Researcher: The target is a MoaD/ThiS family protein from Thermanaeromonas, possibly one domain of it: MSTLKVDVRLYATLSKYSPAGGESRSFTMEVERGTTLAQLYEILRIPPGEIKQAFINGRRVEEDYVLQDKDEIGVFPPVAGG

The starting binder is a nanobody, numbered sequentially along its chain: QVQLQESGGGLVQAGGSLRLSCAKSGRDSGVSVMGWFRQAPGKEREFVAAILLYQPIENYADSVKGRFTILRDKGMNTAYLQMNSLEPEDTAVYYCAARRDPYSYGDEWDFWGQGTQVTVSS

Computed backbone of the complex, before any changes:
Amino acid sequence: MSTLKVDVRLYATLSKYSPAGGESRSFTMEVERGTTLAQLYEILRIPPGEIKQAFINGRRVEEDYVLQDKDEIGVFPPVAGG
Amino acid sequence: QVQLQESGGGLVQAGGSLRLSCAKSGRDSGVSVMGWFRQAPGKEREFVAAILLYQPIENYADSVKGRFTILRDKGMNTAYLQMNSLEPEDTAVYYCAARRDPYSYGDEWDFWGQGTQVTVSS
């Protein structure tokens, strides 16, 4: 069994879902090989309706994307003010 | 109400190690994260480390990465801060703190300990 390390940054209102909350919105996670982006959200307990989009290494990805070692993941909420 | 009690502080020489403990007691009120802050004389309290209790995901301040490790016991009632390679700049009162689940309780550290002094001499 192998694990991967990914770097996560939670933007704007999503920072509350990092362990440190707004104190540190960036953190490293270990996940099992084969973990999808949707499963990462479940691990962090982020409600689906609070996520607008995610970028990995600067490219937009969908929730079925399979995480890769050393991915740099940015997660963004819907735009406030509607 | 959740109560937090720190222990393990003291005087240590630069380059040395200390392990702080924080015991959580009282009725469980949805605590999901335990962490550590510190406050040096004349400075504002700053974040040090946090750990998500149910899925042990760790956050660290940049100033302590690689030197400090946050841990928790399997019973999720105690958090530890293993501090290695201590420097005089690490001298501070260290506070244990806890957060509840953010989707129910927001972005607040609701519970705080009284603090334990760590002094690093050169």
């Amino acid at each position: 069994m192998s694990t991967l390390k990914v770097d996560v940054r939670l933007y704007a209102t999503l920072s509350k879902y990092s362990p440190a909350g707004g104190e540190s919105r960036s953190f490293t996670m270990e996940v099992e090989r084969g973990t999808t982006l949707a499963q990462l959200y479940e691990i962090l307990r982020i409600p689906p309706g609070e996520i607008k989009q995610a970028f990995i290494n600067g490219r937009r990805v969908e929730e079925d994307y399979v995480l890769q070692d050393k991915d740099e993941i940015g997660v963004f909420p819907p735009v406030a003010g509607g | 109400q959740v109560q937090l009690q720190e222990s393990g502080g003291g005087l240590v020489q630069a380059g040395g190690s200390l392990r702080l403990s924080c015991a959580k007691s009282g009725r469980d009120s949805g605590v999901s994260v335990m962490g550590w802050f510190r406050q040096a004389p004349g400075k504002e309290r700053e974040f040090v480390a946090a750990i998500l209790l149910y899925q042990p995901i760790e956050n660290y301040a940049d100033s302590v990465k690689g030197r400090f490790t946050i841990l928790r016991d399997k019973g999720m009632n105690t958090a530890y801060l293993q501090m290695n390679s201590l420097e005089p700049e690490d001298t501070a009162v260290y506070y244990c703190a806890a957060r509840r689940d953010p989707y129910s309780y927001g972005d607040e550290w609701d519970f705080w300990g009284q603090g334990t002094q760590v002094t690093v001499s050169s």

Where does it sit?

Modeller: It covers the target's S15 to M29 stretch, centred on the loop at P19 and A20, and reaches a patch from I43 to P47. CDR2 and CDR3 make most of the contacts, while framework residues F37 and F47 lie against target E23. All structures and binding effects here are computed predictions, not experimental findings.

Researcher: In CDR2, Y54 rests on target R45, and E58 grazes target F27 and T28. Does Y54V/E58T improve predicted binding, or is it a liability?

Modeller: Neither; it's neutral, so the parent sequence stays. V54 has no lasting contact, T58 remains peripheral, and binder N59 gains hydrogen bonds to target S24. Losses and gains may cancel.

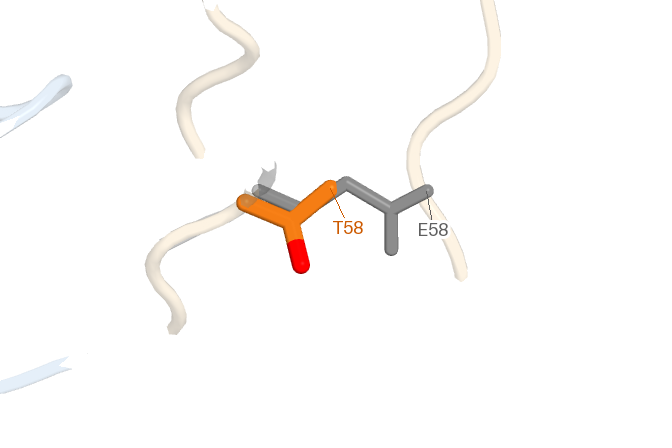
E58T, with the old side chain gray and the new one orange; target residues, blue in these close-ups, are too distant to appear here. These views use one predicted model apiece and draw its polar contacts as dashes; a bond that most other predictions lack is treated as absent in the text.

Researcher: V33 in CDR1 packs against target P19. If we make V33A/E58T, do we lose predicted affinity?

Modeller: No, we gain it, and this becomes the parent sequence. A33 only brushes P19, and binder L52 now packs there, although binder R99 loses its hydrogen bond to the P19 backbone. The smaller side chain may let the loop settle differently, but this pair doesn't separate the two mutations.

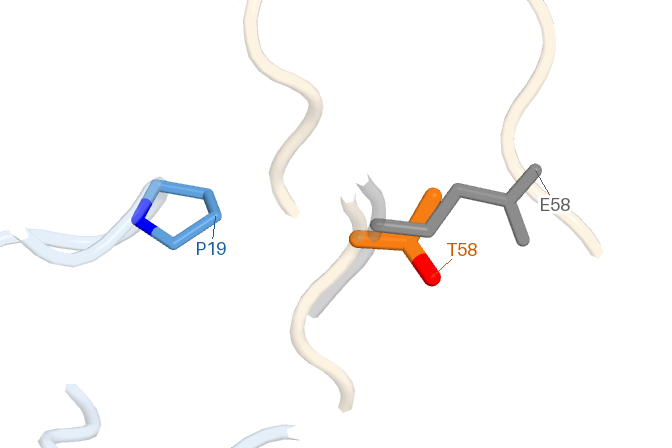
E58T beside target P19.

Researcher: S32 in CDR1 has no stable contact. N59 in CDR2 touches target P19, A20, S24 and F27 and hydrogen-bonds to the A20 and S26 backbone. Would S32A/N59H bind better or worse than the parent sequence?

Modeller: Better, by prediction, and both mutations carry forward. A32 stays off the target. H59 keeps the packing and the S26 bond, trading the A20 bond for one to S24. Binder L52 reaches target S18, and R99 regains its P19 bond. Histidine's ring offers both a flat face and polar nitrogens, which plausibly suits this mixed surface, though A32 could contribute indirectly.

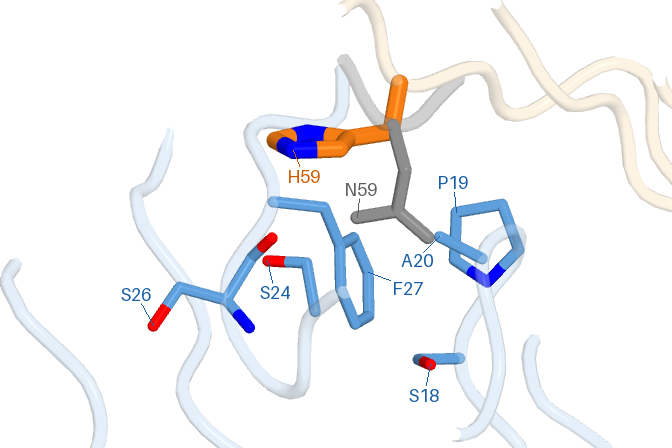
N59H among target S18, P19, A20, S24, S26 and F27.

Researcher: In this parent sequence, Y54 lies against target R45 and hydrogen-bonds to the L44 backbone. Is Y54R likely to strengthen binding?

Modeller: Yes, that is the prediction, and R54 joins the parent sequence. It loses the L44 bond and packs against R45, putting two positive charges close together. Arginines can stack their flat ends despite the repulsion, but the contacts don't establish why this helps.

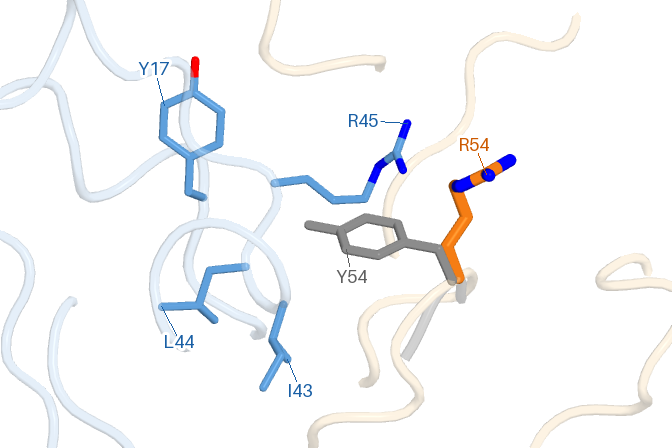
Y54R with target Y17, I43, L44 and R45.

Researcher: R54 now leans on target R45, and G106 in CDR3 skims target K16. If the binder carried R54Y/G106D, would binding get stronger?

Modeller: No, it is predicted to weaken instead. Y54 still touches R45, and D106 forms no salt bridge with K16. Giving up arginine may be enough to explain the loss, given the previous variant.

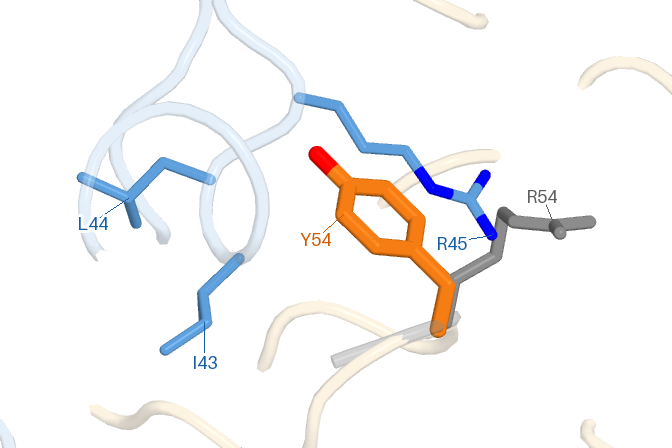
R54Y with target I43, L44 and R45.

Researcher: Q55 in CDR2 contacts target I43 and R45. W109 in CDR3 covers target A20 and hydrogen-bonds to its backbone. Does binding survive Q55W/W109R intact?

Modeller: No, predicted binding weakens sharply, and the variant has no reliable placement on the target. Tryptophan could crowd position 55, or arginine could be a poor substitute for the ring over A20; either might be responsible.

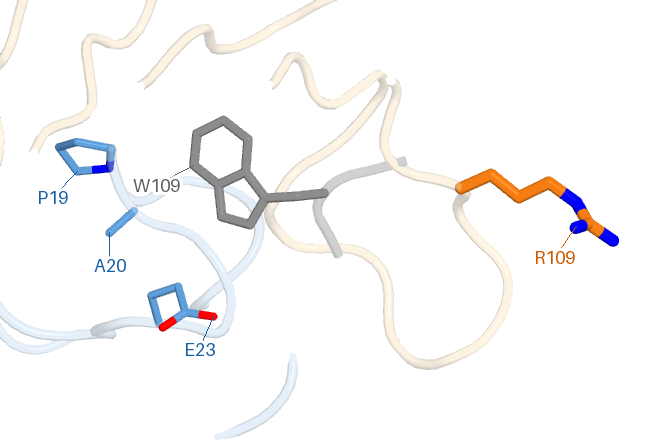
W109R, overlaid on the parent sequence's pose, with target P19, A20 and E23.

Researcher: Back at R54, beside target R45, does R54W improve binding, or is it a liability?

Modeller: It's a predicted liability. W54 packs against target L44 and R45 and hydrogen-bonds to the I43 backbone. The added contacts bring no benefit, and they leave the preference for arginine unexplained.

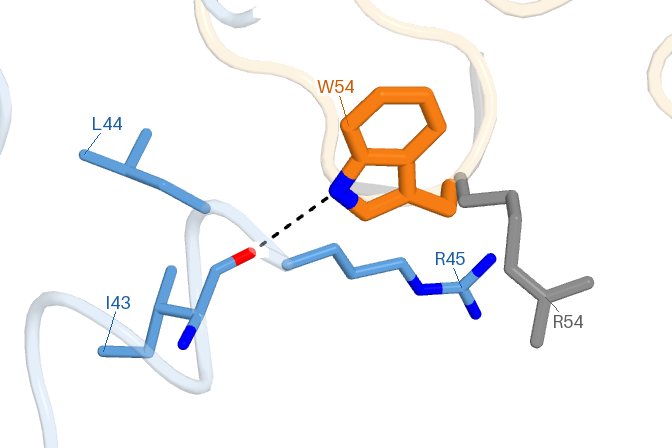
R54W with target I43, L44 and R45.

Researcher: A33 only brushes target P19. If we make A33V, do we lose affinity?

Modeller: Yes, computed affinity falls steeply. V33 makes no more contact with P19, while binder A50, L52 and R54 lose their packing on target A20, S18 and R45, respectively. A new salt bridge from binder D101 to R45 doesn't compensate. The branched side chain probably disturbs how its neighbours fit, which supports a role for alanine in the earlier gain.

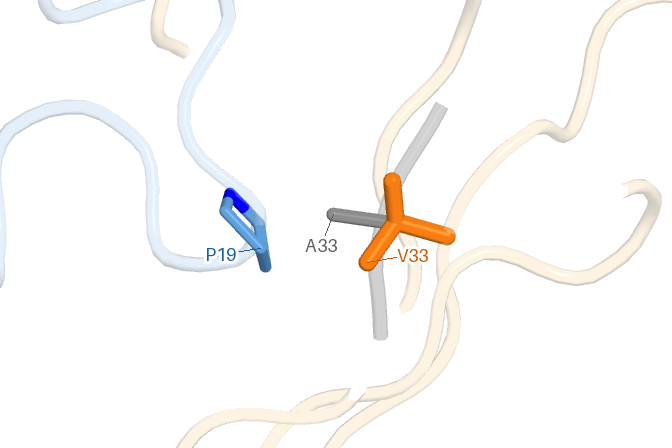
A33V beside target P19.

Researcher: Q55 touches target I43 and R45, while H59 packs on target P19, S24 and F27 and bonds to S24 and S26. Would Q55N/H59N bind better or worse?

Modeller: Far worse than the parent sequence, in the model. The shorter N55 no longer reaches R45, and N59 lacks the S26 bond. Binder L52, R99 and P102 also lose contacts along the target loop. That suggests a wider shift in fit, which I can't assign to either mutation.

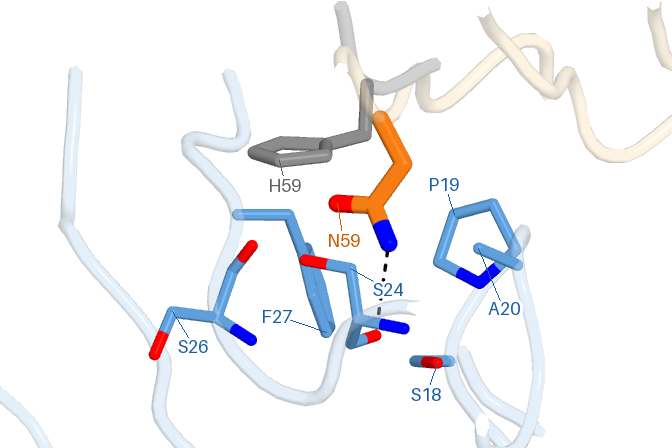
H59N among target S18, P19, A20, S24, S26 and F27.

Researcher: T58 grazes target P19, F27 and T28, and Y105 in CDR3 grazes target K16. Is T58N/Y105H likely to strengthen binding?

Modeller: No, it is predicted to be about neutral, and the parent sequence stays. Both replacements remain marginal contacts, though binder H59 loses its packing on target S24. These edge positions seem to tolerate such polar swaps.

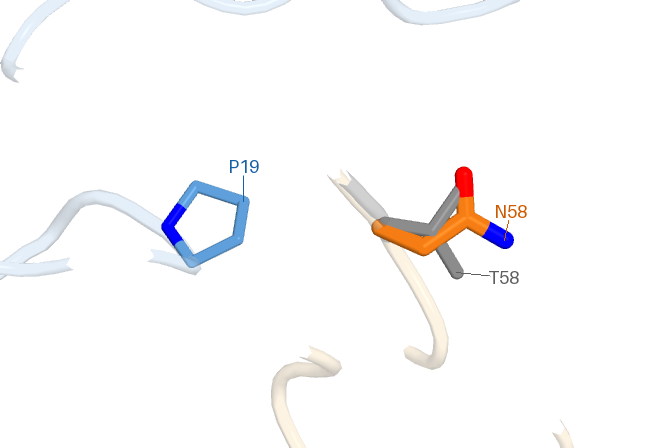
T58N beside target P19.

Researcher: Y103 in CDR3 packs against target Y17 and P47 and hydrogen-bonds to the R45 backbone. If the binder carried Y103F, would binding get stronger?

Modeller: No, it is expected to weaken. F103 packs against all three residues but has no hydroxyl, and the hydrogen bond disappears. That bond probably matters in addition to the ring.

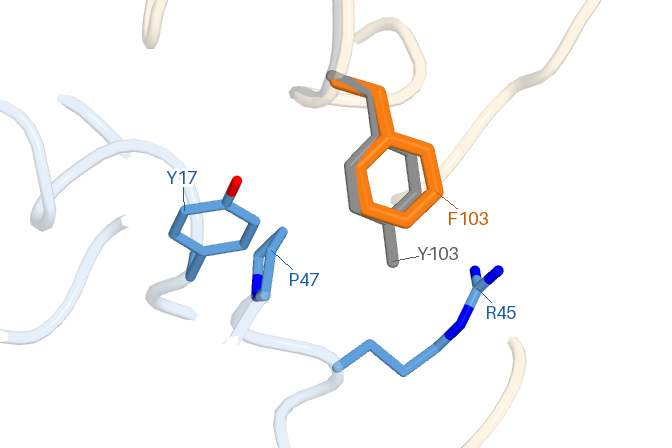
Y103F with target Y17, R45 and P47.

Researcher: L52 in CDR2 lies on target S18 and P19, and H59 bonds to target S24 and S26. Does binding survive L52P/H59N intact?

Modeller: No, it is modelled as much weaker. P52 keeps only P19. N59 makes several hydrogen bonds, but binder R54 loses target R45, R99 loses G21, and P102 loses its bond to K16. Proline may distort CDR2, although losing histidine could also contribute.

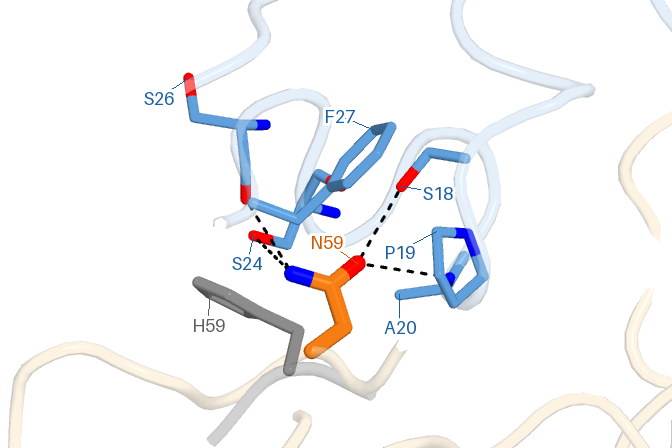
H59N with target S18, P19, A20, S24, S26 and F27.

Researcher: I57 in CDR2 sits against target P19, F27 and M29. D107 in CDR3 touches target K16, G21 and G22, bonding to S15 and, backbone to backbone, to G22. Does I57W/D107E improve binding, or is it a liability?

Modeller: It's a severe predicted liability, with no dependable bound arrangement. Tryptophan may be too large for the hydrophobic patch that isoleucine fills, but the pair can't show that alone.

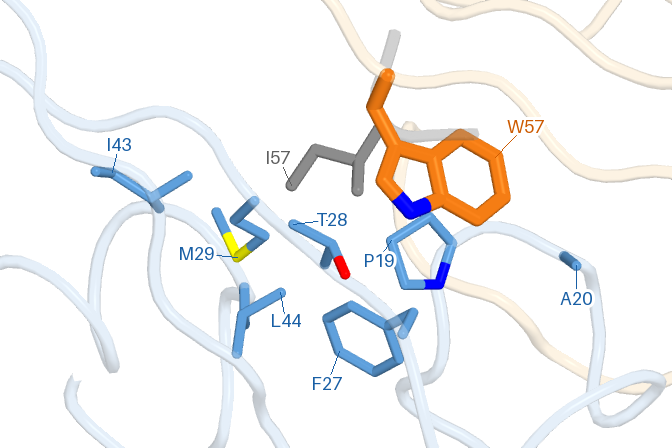
I57W with target P19, A20, F27, T28, M29, I43 and L44.

Researcher: If we make only D107E, lengthening the residue beside target S15 and G22, do we lose affinity?

Modeller: Yes, predicted affinity falls, though less than with the pair, suggesting that W57 adds harm of its own. E107 keeps the same contacts, so they don't explain the drop. A longer, more flexible side chain may cost more to hold in place.

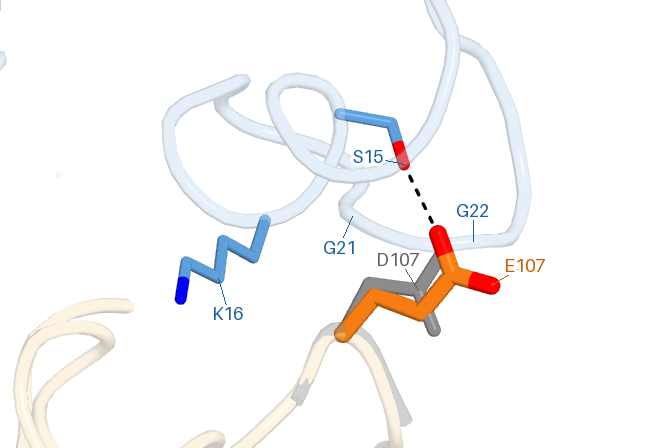
D107E with target S15, K16, G21 and G22.

Researcher: T58 is peripheral, while Y103 links target Y17, R45 and P47. Would T58L/Y103R bind better or worse than the parent sequence?

Modeller: The prediction is much worse. L58 stays peripheral. R103 loses Y17 and the backbone bond and brings a positive charge near R45. Binder D101 gains a salt bridge to R45, but several contacts along the target loop vanish. I suspect position 103, though L58 isn't isolated.

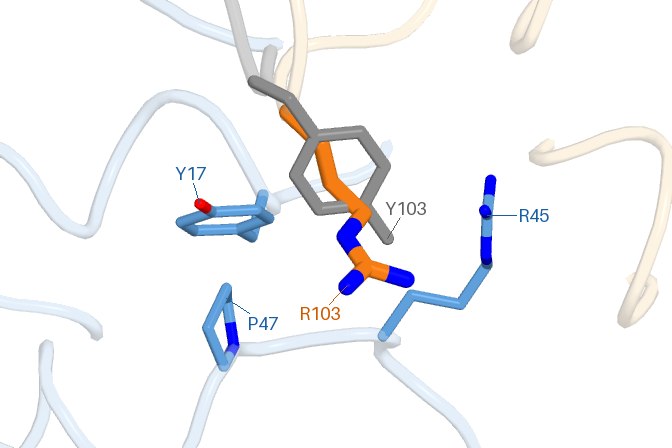
Y103R with target Y17, R45 and P47.

Researcher: With R54 against target R45 and G106 skimming target K16, is R54L/G106A likely to strengthen binding?

Modeller: No, the model has it weakening greatly. L54 still touches R45, and A106 has no persistent contact. Neighbouring D107 loses its packing and backbone-to-backbone bond with target G22, though it gains another bond there. Glycine may permit a useful turn, but its loss is confounded with arginine's.

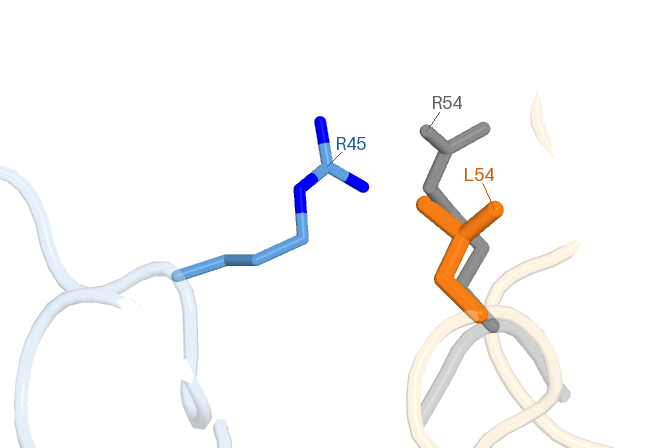
R54L beside target R45.

Researcher: Y103 packs on target Y17 and P47 and bonds to the R45 backbone. If the binder carried Y103E, would binding get stronger?

Modeller: No, computed binding weakens. E103 hardly reaches Y17 or P47 and forms no salt bridge with R45. An opposite charge apparently can't replace tyrosine's packing and hydrogen bond.

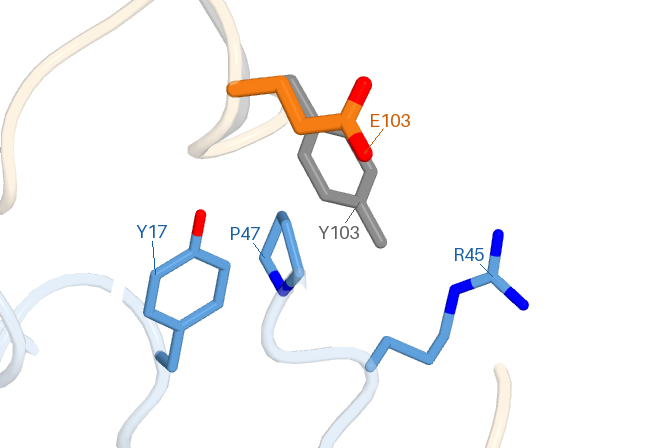
Y103E with target Y17, R45 and P47.

Researcher: H59 bonds to target S24 and S26, and Y105 brushes target K16. Does binding survive H59N/Y105S intact?

Modeller: No, predicted binding drops heavily. N59 still bonds to both serines, while S105 loses touch with the target. Binder P102 and D107 lose their bonds to target K16 and S15. Every variant that restores N59 fares badly, which points toward histidine, but each carries a second mutation.

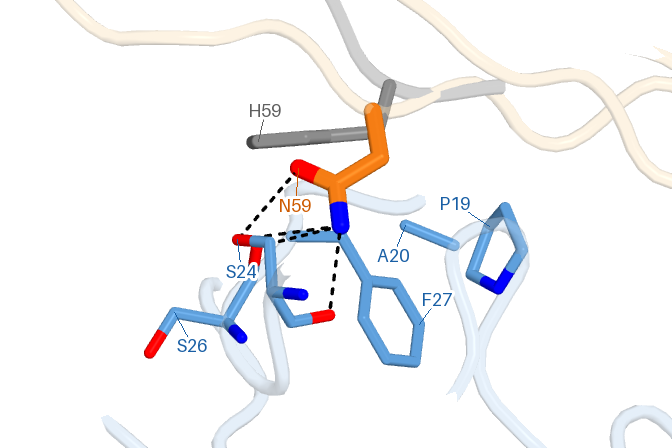
H59N with target P19, A20, S24, S26 and F27.

Researcher: Which design comes out best overall?

Modeller: The S32A/V33A/Y54R/E58T/N59H variant, with a confidently modelled interface and far better predicted binding than the start: QVQLQESGGGLVQAGGSLRLSCAKSGRDSGVAAMGWFRQAPGKEREFVAAILLRQPITHYADSVKGRFTILRDKGMNTAYLQMNSLEPEDTAVYYCAARRDPYSYGDEWDFWGQGTQVTVSS

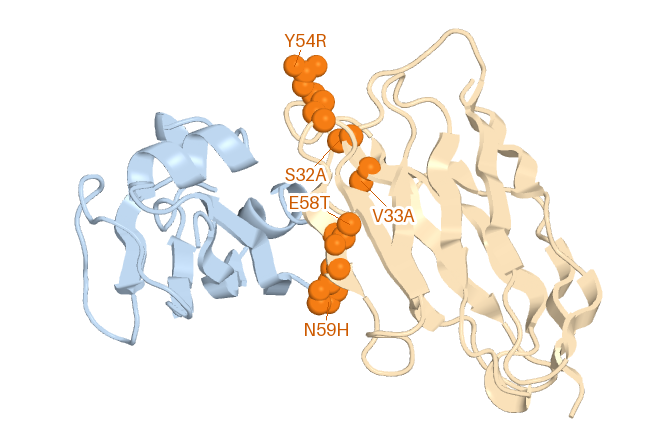
The whole final complex, with the target pale blue, the binder pale orange and side chains that differ from the start as orange spheres.

Researcher: What does this target want from a binder?

Modeller: The predictions favor a close fit around target P19, with a small alanine at binder position 33 and hydrophobic packing from A50, L52 and I57. They favor H59 against target S24, S26 and F27, although that mutation is never isolated. Near target R45, they prefer arginine at 54 and tyrosine at 103, apparently for both its ring and its hydroxyl.

In CDR3, R99, P102, D107 and W109 hold the target loop, largely through hydrogen bonds to its backbone, and the short aspartate at 107 is favored over glutamate. Positions 58 and 105 accept some polar substitutions. The predictions argue against valine at 33 and aromatic replacements at 54, and, from paired mutations only, against tryptophan at 55 or 57, proline at 52 and arginine at 109. They also caution against choosing by charge or added contacts alone, since neither reliably tracks modelled binding here.